Engineer: The target is 2-amino-4-hydroxy-6-hydroxymethyldihydropteridine pyrophosphokinase from a Rhodospirillaceae bacterium.

Target sequence: MIYVGIGSNLSSKGFSTPYQTVLSAIEHFPKFGLKVRKQSDLYESEPVPISSQPWFVNGVVEISSTKGASDILKTLHSIEDLFGRKRSALNAARTLDLDLLDYKGMIINDNPNLILPHPRINKRAFVILPLQNICPDWQSPLTKQKVSDLVTLLPEDQKIRKIDYW

Starting minibinder: MLSAEEYVERELRRFARRMARKYGLPRYELERRGDYFALYLESRRGRRYKFFFLVDIEREDLREGLRIVERQLALHARRRQ

Co-folded model of the target and the binder:
């Protein structure tokens, strides 16, 4: 199984519809050869470190594809570019972030441009909670830790909640 | 004469009131959070919409953002009929 993390908090034009940005990005996946198999619930999270930036909207998507891991990463970057990120000097908001979290359980640690599983999965509530939502039995290919155990280990100061939008 | 931020705040409040009337939204809230206005809209079923706008967003970009928000509200209203 292939898992992709997705997040957004602000557009390049100074307004933000991060829920719709995330949904729109997922709708583009099939056009790029990424078949969407499952989509997690969406969560909103406080910026880390705490700031006046808008909260992020995050989710995880399970996909299937005939592409190799490097080609999927290039594809994800192409989708990010399509959604653009341009910002005045006033803030550093992010329009769309796509992360390759896990590619068929592979471990890649000798390529600085492609590290699998994603090196920061285990410590990020905005990844771990959506991942548990979509794949309750997920285990890290590297550490063999279950996602349920990773949830219990999350720092208490990461504010995150599930979104119930129309 | 309104400052840029006062103009944006006024337009967001006008928009929120118009949307609340059009879609029967019992609650809305506009909050300033540093460099952003956070616009919250709540439906009678308890669904919450959250949007952010730079306090000094350019007027054309503000208009574009509001058109997008309205289109999303309209689509969700039709799908729920």
């Amino acid at each position: 199984m292939i898992y992709v993390g997705i997040g957004s908090n602000l557009s390049s034009k100074g307004f933000s519809t991060p829920y719709q940005t995330v949904l729109s990005a997922i709708e583009h996946f099939p056009k790029f050869g990424l078949k969407v198999r499952k989509q997690s619930d969406l969560y909103e999270s406080e910026p880390v470190p705490i700031s006046s930036q808008p909260w992020f909207v995050n989710g995880v998507v399970e996909i299937s594809s005939t592409k190799g891991a490097s080609d999927i990463l290039k594809t994800l970057h192409s989708i990010e570019d399509l959604f653009g990120r341009k910002r005045s000097a006033l803030n550093a908001a992010r329009t769309l972030d796509l992360d390759l979290l896990d590619y068929k359980g592979m471990i890649i640690n000798d390529n600085p441009n492609l590290i699998l599983p994603h090196p920061r999965i285990n410590k990020r509530a905005f990844v771990i909670l959506p991942l548990q939502n979509i794949c309750p039995d997920w285990q890290s290919p590297l550490t063999k830790q279950k996602v349920s155990d990773l949830v219990t280990l999350l720092p208490e100061d990461q504010k995150i909640r599930k979104i119930d939008y129309w | 004469m309104l400052s840029a931020e006062e103009y944006v705040e006024r337009e967001l409040r006008r928009f929120a009131r118009r949307m609340a009337r059009k879609y029967g939204l019992p609650r809305y809230e506009l909050e300033r959070r540093g460099d952003y206005f956070a616009l919250y809209l709540e439906s009678r079923r308890g669904r919450r919409y959250k949007f952010f706008f730079l306090v000094d967003i350019e007027r054309e970009d503000l208009r574009e953002g509001l058109r997008i928000v309205e289109r999303q509200l309209a689509l969700h209203a039709r799908r729920r009929q």

Analyst: All structures and effects here are computed, with outcomes judged by scoring the interface and not by experiment.

Engineer: What does G34H+R47L+V69Q do to the starting binder?

Analyst: It is predicted to be tolerated, with no real change, so the starting sequence remains the working design. The substitutions sit in a loop, strand 3 and helix 2, respectively. Neither version can be placed reliably on the target, so there are no contacts to interpret.

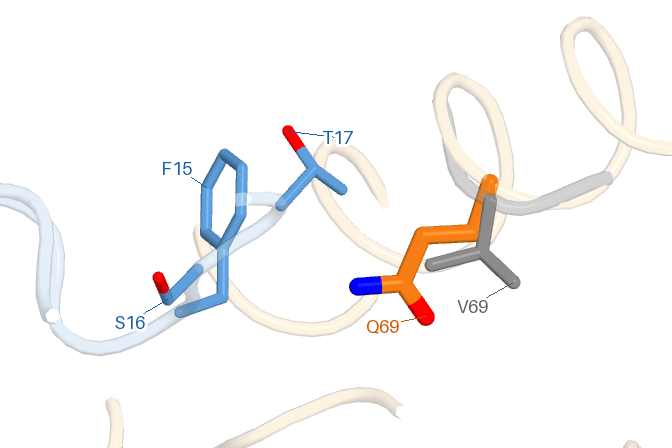
V69Q with target Phe15, Ser16 and Thr17; close-ups show the old side chain in gray, the new one in orange and target residues in blue. Only one of the repeated predictions is pictured each time, with dashes for its possible hydrogen bonds; the text counts only contacts that most of the models share.

Engineer: What about F53Y+D61V+E64D?

Analyst: That design is inferior by the score and is dropped. It adds a hydroxyl on strand 3, while removing one acidic side chain and shortening another on helix 2. The binder's placement is still uncertain, leaving the decline unexplained.

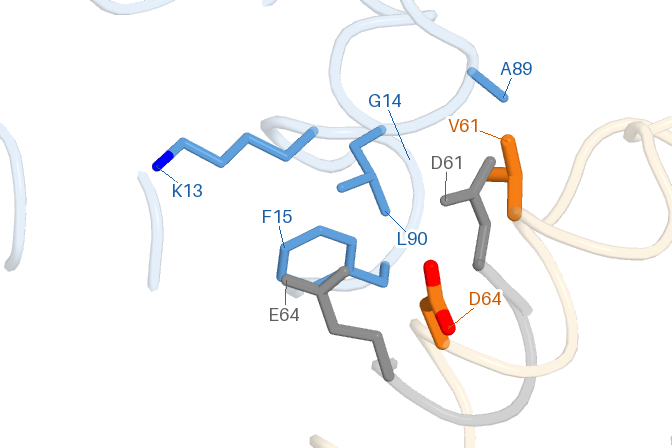
D61V and E64D with target Lys13, Gly14, Phe15, Ala89 and Leu90.

Engineer: And D61E alone?

Analyst: The calculation is indifferent to it, and the working design stays. Glutamate keeps the negative charge on helix 2 and reaches one carbon farther, but no dependable binding mode emerges.

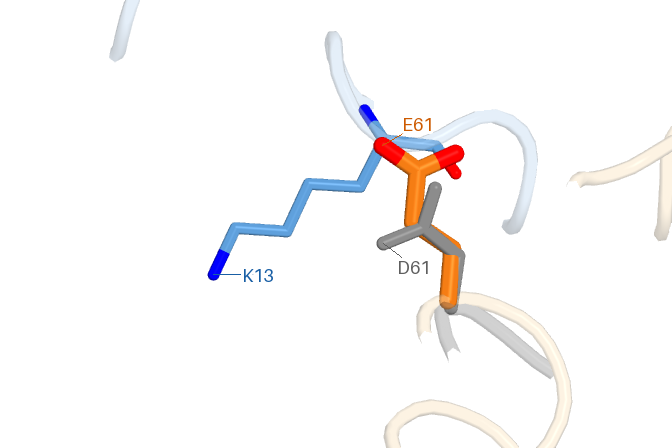
D61E with target Lys13.

Engineer: How does I57R fare?

Analyst: It is disfavored by the calculation and is not kept. A hydrophobic loop residue becomes long and positively charged. With neither version convincingly docked, contacts cannot say why that hurts.

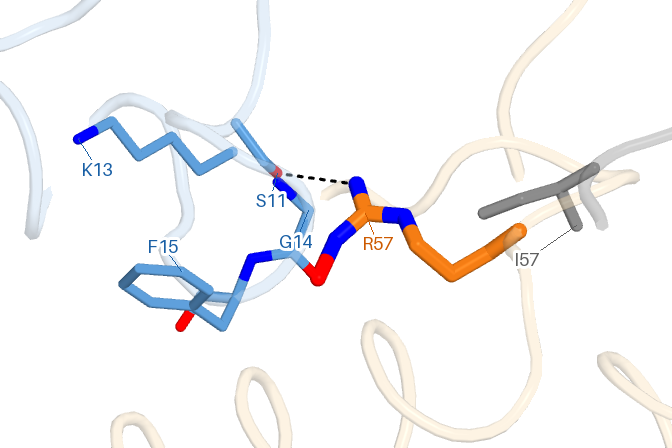
I57R with target Ser11, Lys13, Gly14 and Phe15.

Engineer: What happens with Y36W?

Analyst: It is predicted to stabilize the complex and becomes the working design. The binder now has a credible placement, with its Trp36, on strand 2, resting against target Leu10, Gly14 and Pro54. The larger indole ring plausibly spans these separate stretches of the target better than tyrosine can, providing an anchor.

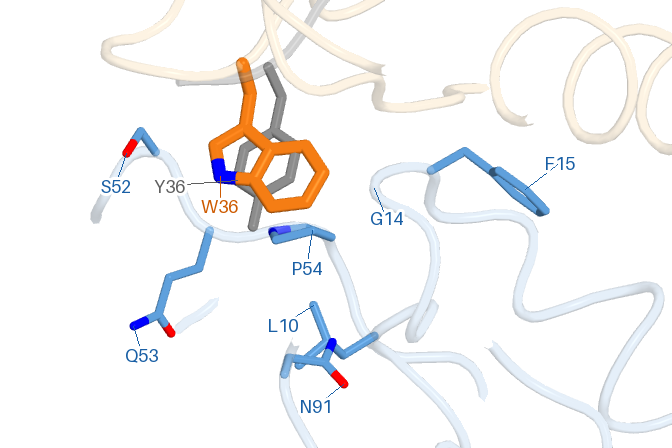
Y36W with target residues including Leu10, Gly14 and Pro54.

Engineer: With that in place, what does F52Q do?

Analyst: This substitution is predicted to be tolerated, without a gain, so it is not adopted. Position 52, on binder strand 3, keeps its main-chain hydrogen bond to target Ser16 but loses the ring's packing against Ser16 and Pro54. Elsewhere, binder Asp35 and Trp36 pick up contacts with target Ser52, while binder Arg33 approaches the similarly charged target Arg161. The gains and losses may cancel.

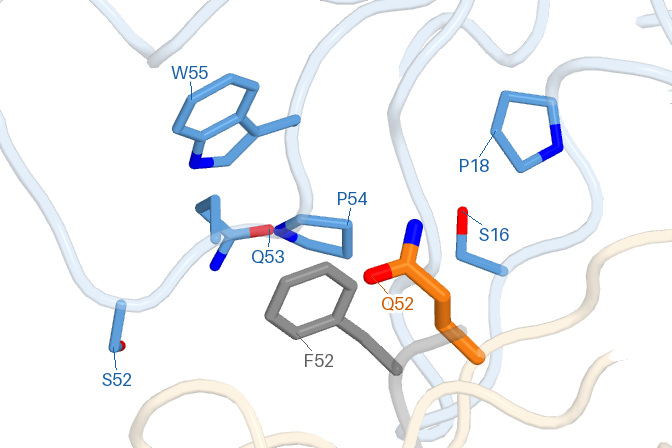
F52Q with target residues including Ser16, Pro54 and Trp55.

Engineer: And the combination K50Q+F52Q+G65S?

Analyst: It is superior by the score, and all three carry forward. On strand 3, binder Lys50 forms a salt bridge with target Glu44 but lies near the positive target Arg161. Neutral Gln50 hydrogen-bonds to Glu44 and leans on target Tyr19, which may suit this patch of mixed charge better. Binder Gln52 adds a hydrogen bond to the backbone of target Trp55, and Ser65 on helix 2 meets target Phe15, which glycine only grazes.

The binder also shifts, shedding some packing while its Glu31 and Arg33 form salt bridges with target Arg161 and Glu44, respectively. No single substitution can take the credit.

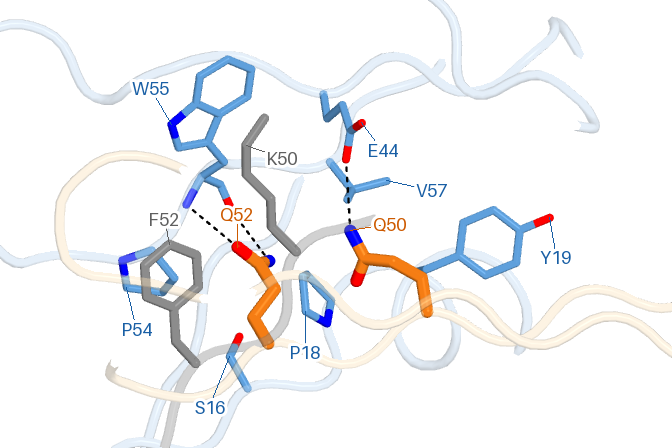
F52Q and K50Q with target residues including Ser16, Tyr19, Glu44 and Trp55.

Engineer: What is the result of L41A+F53D?

Analyst: The pair is predicted to be severely damaging and is discarded. The binder no longer has a reliable placement. Its Leu41, on strand 2, only brushes target Trp166, whereas its Phe53, on strand 3, lies against target Phe15. Putting a charge into that aromatic contact is a likely cost, though trimming the leucine could also disturb the fold.

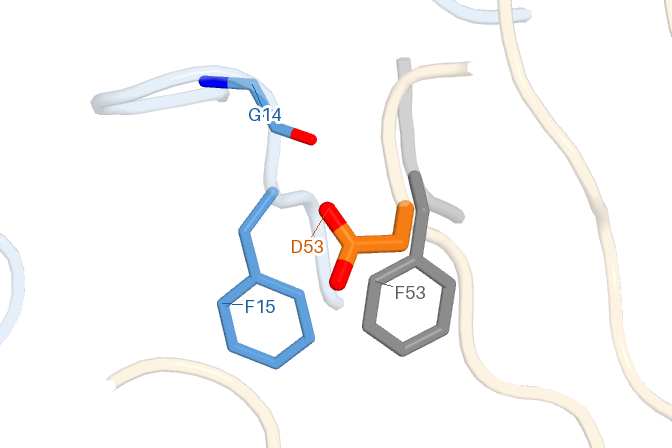
F53D laid onto the earlier design's pose, with target Gly14 and Phe15.

Engineer: How about F53Y by itself?

Analyst: It is predicted to destabilize the complex greatly, so binder Phe53 stays. One added hydroxyl turns a defined contact with target Phe15 into an uncertain binding mode. The site may be too tight or too nonpolar to accept that group.

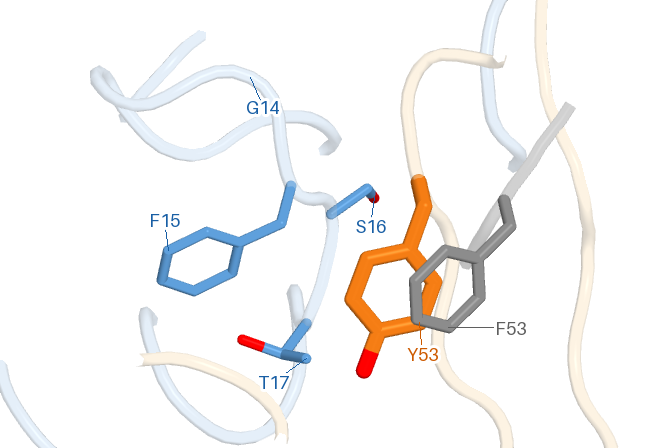
F53Y with target Gly14, Phe15, Ser16 and Thr17.

Engineer: What does E29A+L54K give?

Analyst: The calculation favors it, and both substitutions join the working design. Binder Ala29, on strand 1, touches target Trp166 as glutamate does. Binder Lys54, on strand 3, retains leucine's packing and main-chain hydrogen bond with target Gly14. These unchanged contacts do not explain the gain, although binder Glu31 is no longer close to target Glu44, which may ease repulsion.

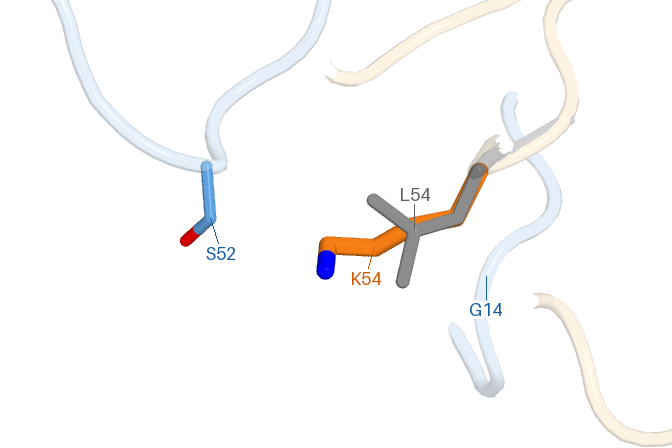
L54K with target Gly14 and Ser52.

Engineer: And Y40G+F53I+I68V?

Analyst: By the score it is far inferior, and none is kept. Binder Tyr40, on strand 2, hydrogen-bonds to target Glu44 and Arg161 and lies against Ile163 and Trp166; glycine leaves only a glancing touch on Trp166. The smaller Ile53 and Val68, the latter on helix 2, still reach target Phe15, but binder Phe51 loses it, and binder Trp36 loses target Ser11. Thinner packing in several places is the probable cause.

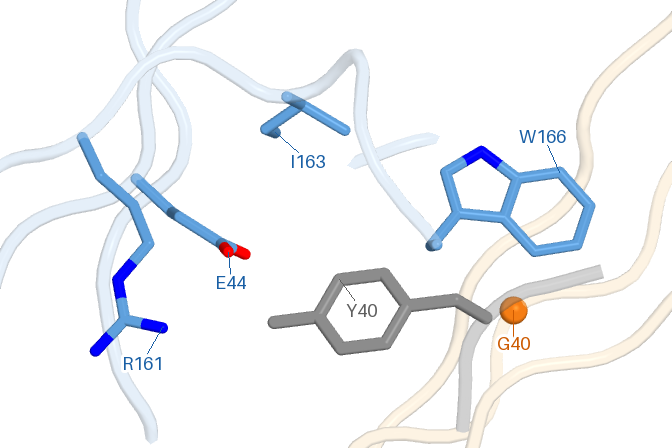
Y40G with target Glu44, Arg161, Ile163 and Trp166.

Engineer: How does Y40L+E42D compare?

Analyst: It is strongly disfavored by the calculation, so the working design is unchanged. Binder Leu40 cannot make tyrosine's hydrogen bonds and here contacts only target Trp166. Along the same strand, the shorter Asp42 nearly loses glutamate's contact with that tryptophan. Either loss, or both, could be responsible.

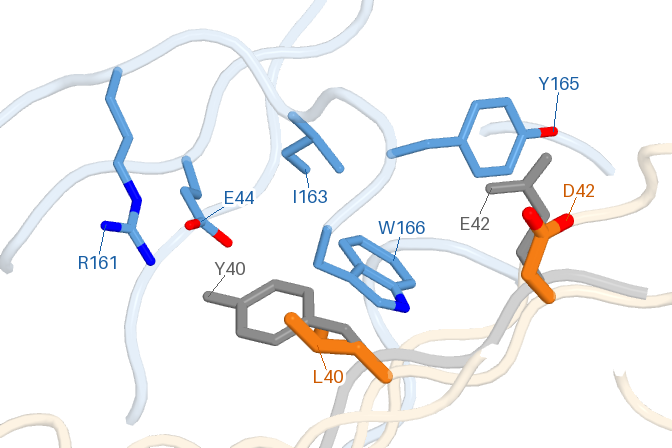
Y40L and E42D with target Glu44, Arg161, Ile163, Tyr165 and Trp166.

Engineer: What about R33L+F53S?

Analyst: This design is predicted to destabilize the complex severely and is set aside. Its position on the target becomes uncertain. Binder Arg33, on strand 1, pairs with target Glu44 and touches Trp55, and leucine cannot supply that salt bridge. Serine likewise cannot replace the ring of binder Phe53 against target Phe15. The two effects cannot be separated here.

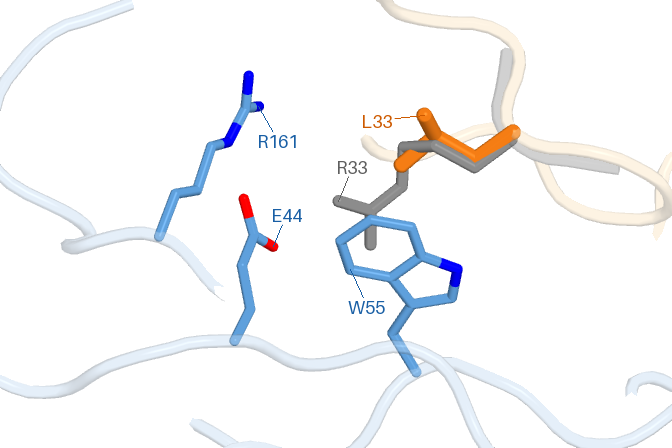
R33L laid onto the earlier design's pose, with target Glu44, Trp55 and Arg161.

Engineer: What does W36M do?

Analyst: It is predicted to be highly damaging, so tryptophan remains. Binder Trp36 nestles among target Ser11, Gly14, Phe15, Gln53 and Pro54, and hydrogen-bonds to the backbone of Ser52. Methionine is hydrophobic too, but has neither a broad, rigid face nor a side-chain hydrogen-bond donor. No trustworthy placement survives, which supports the idea of an anchor.

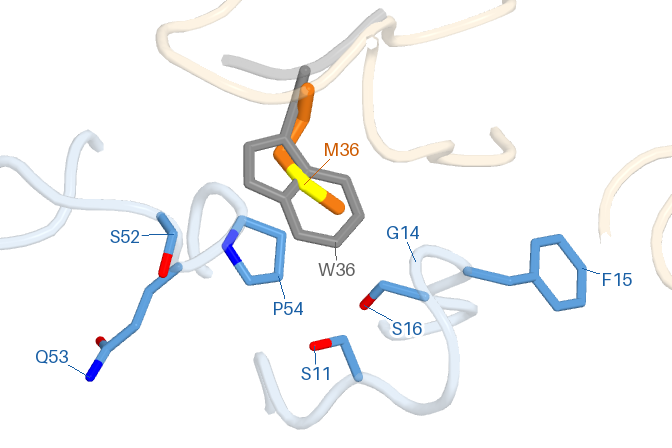
W36M laid onto the earlier design's pose, with target residues including Gly14, Ser52 and Pro54.

Engineer: And the charge reversal E31K?

Analyst: It is predicted to be advantageous and enters the working design. On strand 1, binder Glu31 gives up its salt bridge with target Arg161, and lysine finds no consistent partner. Binder Tyr40 also loses its hydrogen bond to Arg161, while binder Gln50 gains a backbone hydrogen bond with target Gln20. The contacts do not readily explain the result, but they show that a modelled salt bridge can be dispensable.

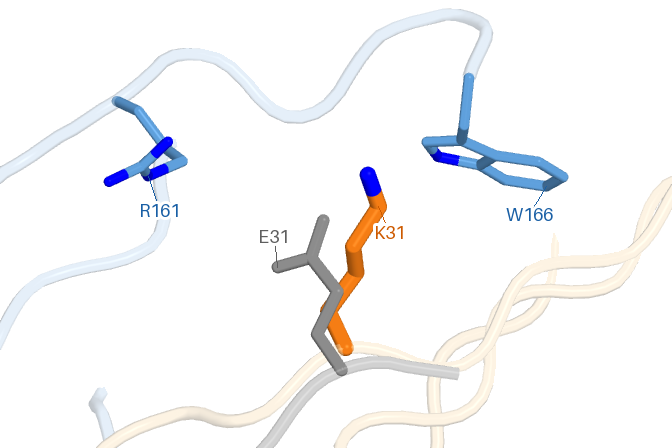
E31K with target Arg161 and Trp166.

Engineer: What comes of Y28M+Y40L+Q72F?

Analyst: Together they are predicted to stabilize the complex, and all are retained. Binder Leu40 gives up tyrosine's hydrogen bond to target Glu44 but now lies along target Ile163, Asp164, Tyr165 and Trp166. Binder Ala29, Lys31 and Ala38 also gather around Tyr165. On helix 2, binder Phe72 rests against target Gln20, which glutamine hardly reaches, while Met28 on strand 1 just skims target Trp166. Broader packing around the target's C-terminal end may be the benefit.

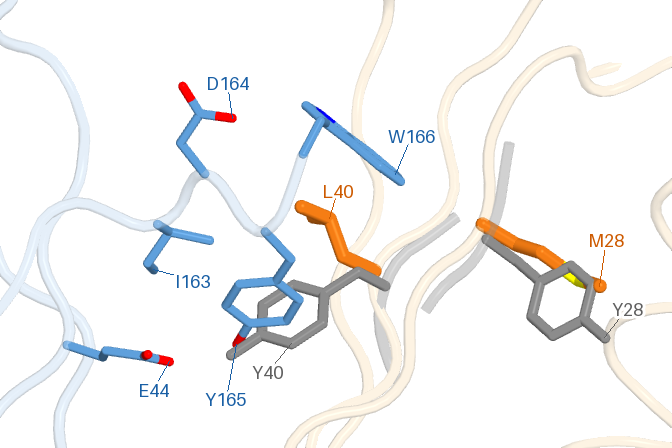
Y40L and Y28M with target Glu44, Ile163, Asp164, Tyr165 and Trp166.

Engineer: What does the reversion L40Y show?

Analyst: It is inferior by the score, so leucine stays. Binder Tyr40 regains the hydrogen bond to target Glu44 but loses Asp164 and Tyr165, and binder Ala29 and Ala38 also part from Tyr165. This isolates leucine as preferable in this background, perhaps because it leaves room for the target's tyrosine. Leucine makes no such contact in Y40L+E42D, whose poor result may reflect E42D or the different surrounding residues.

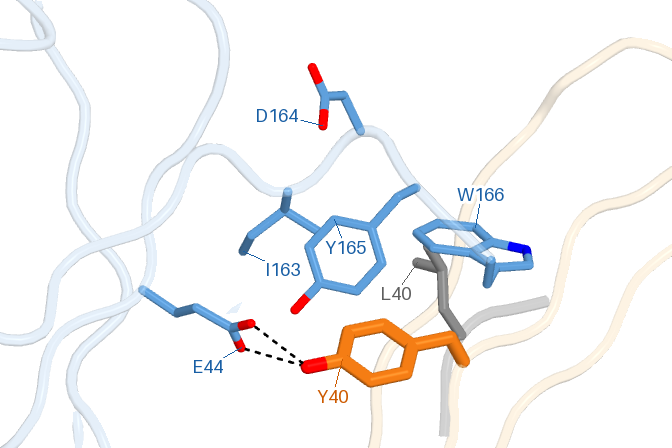
L40Y with target Glu44, Ile163, Asp164, Tyr165 and Trp166.

Engineer: Which design is best overall?

Analyst: The one carrying Y28M+E29A+E31K+Y36W+Y40L+K50Q+F52Q+L54K+G65S+Q72F. It is far superior to the start by the score, and its interface is predicted with confidence.

Final sequence: MLSAEEYVERELRRFARRMARKYGLPRMALKRRGDWFALLLESRRGRRYQFQFKVDIEREDLRESLRIVERFLALHARRRQ

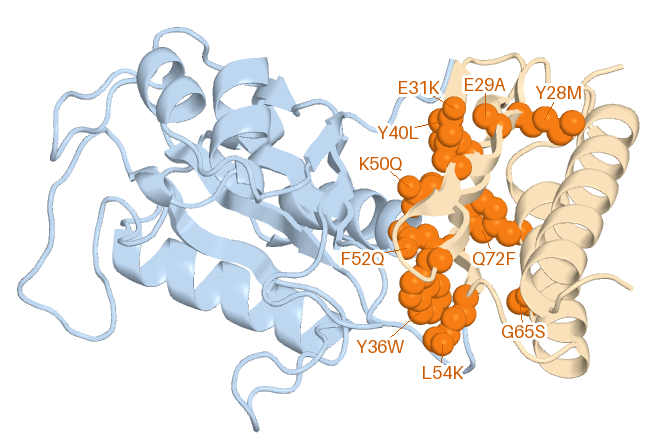
The whole final complex, with the target in pale blue, the binder in pale orange and side chains that differ from the start as orange spheres.

Engineer: What does this target want from a binder?

Analyst: The predictions most clearly favor tryptophan at binder position 36, bridging the target loops around Gly14 and Pro54, and phenylalanine at 53, against target Phe15. Binder Phe51, Ser65, Ile68 and Val69 surround that same target ring, while the main chain at binder positions 52 and 54 pairs with target Ser16 and Gly14.

At the target's Ile163 to Trp166 stretch, they favor leucine at binder position 40, in a setting where small neighbors such as Ala29 and Ala38 also meet target Tyr165. Polar contacts come from binder Arg33 and Gln50 to target Glu44, and from binder Gln52 to the backbone of target Trp55, though support for these comes from combined substitutions.

The calculations argue against methionine at binder position 36 and even an extra hydroxyl at 53. Every design that replaces Phe53 fares worse, as do the combinations that strip position 40 to glycine or shorten binder Glu42.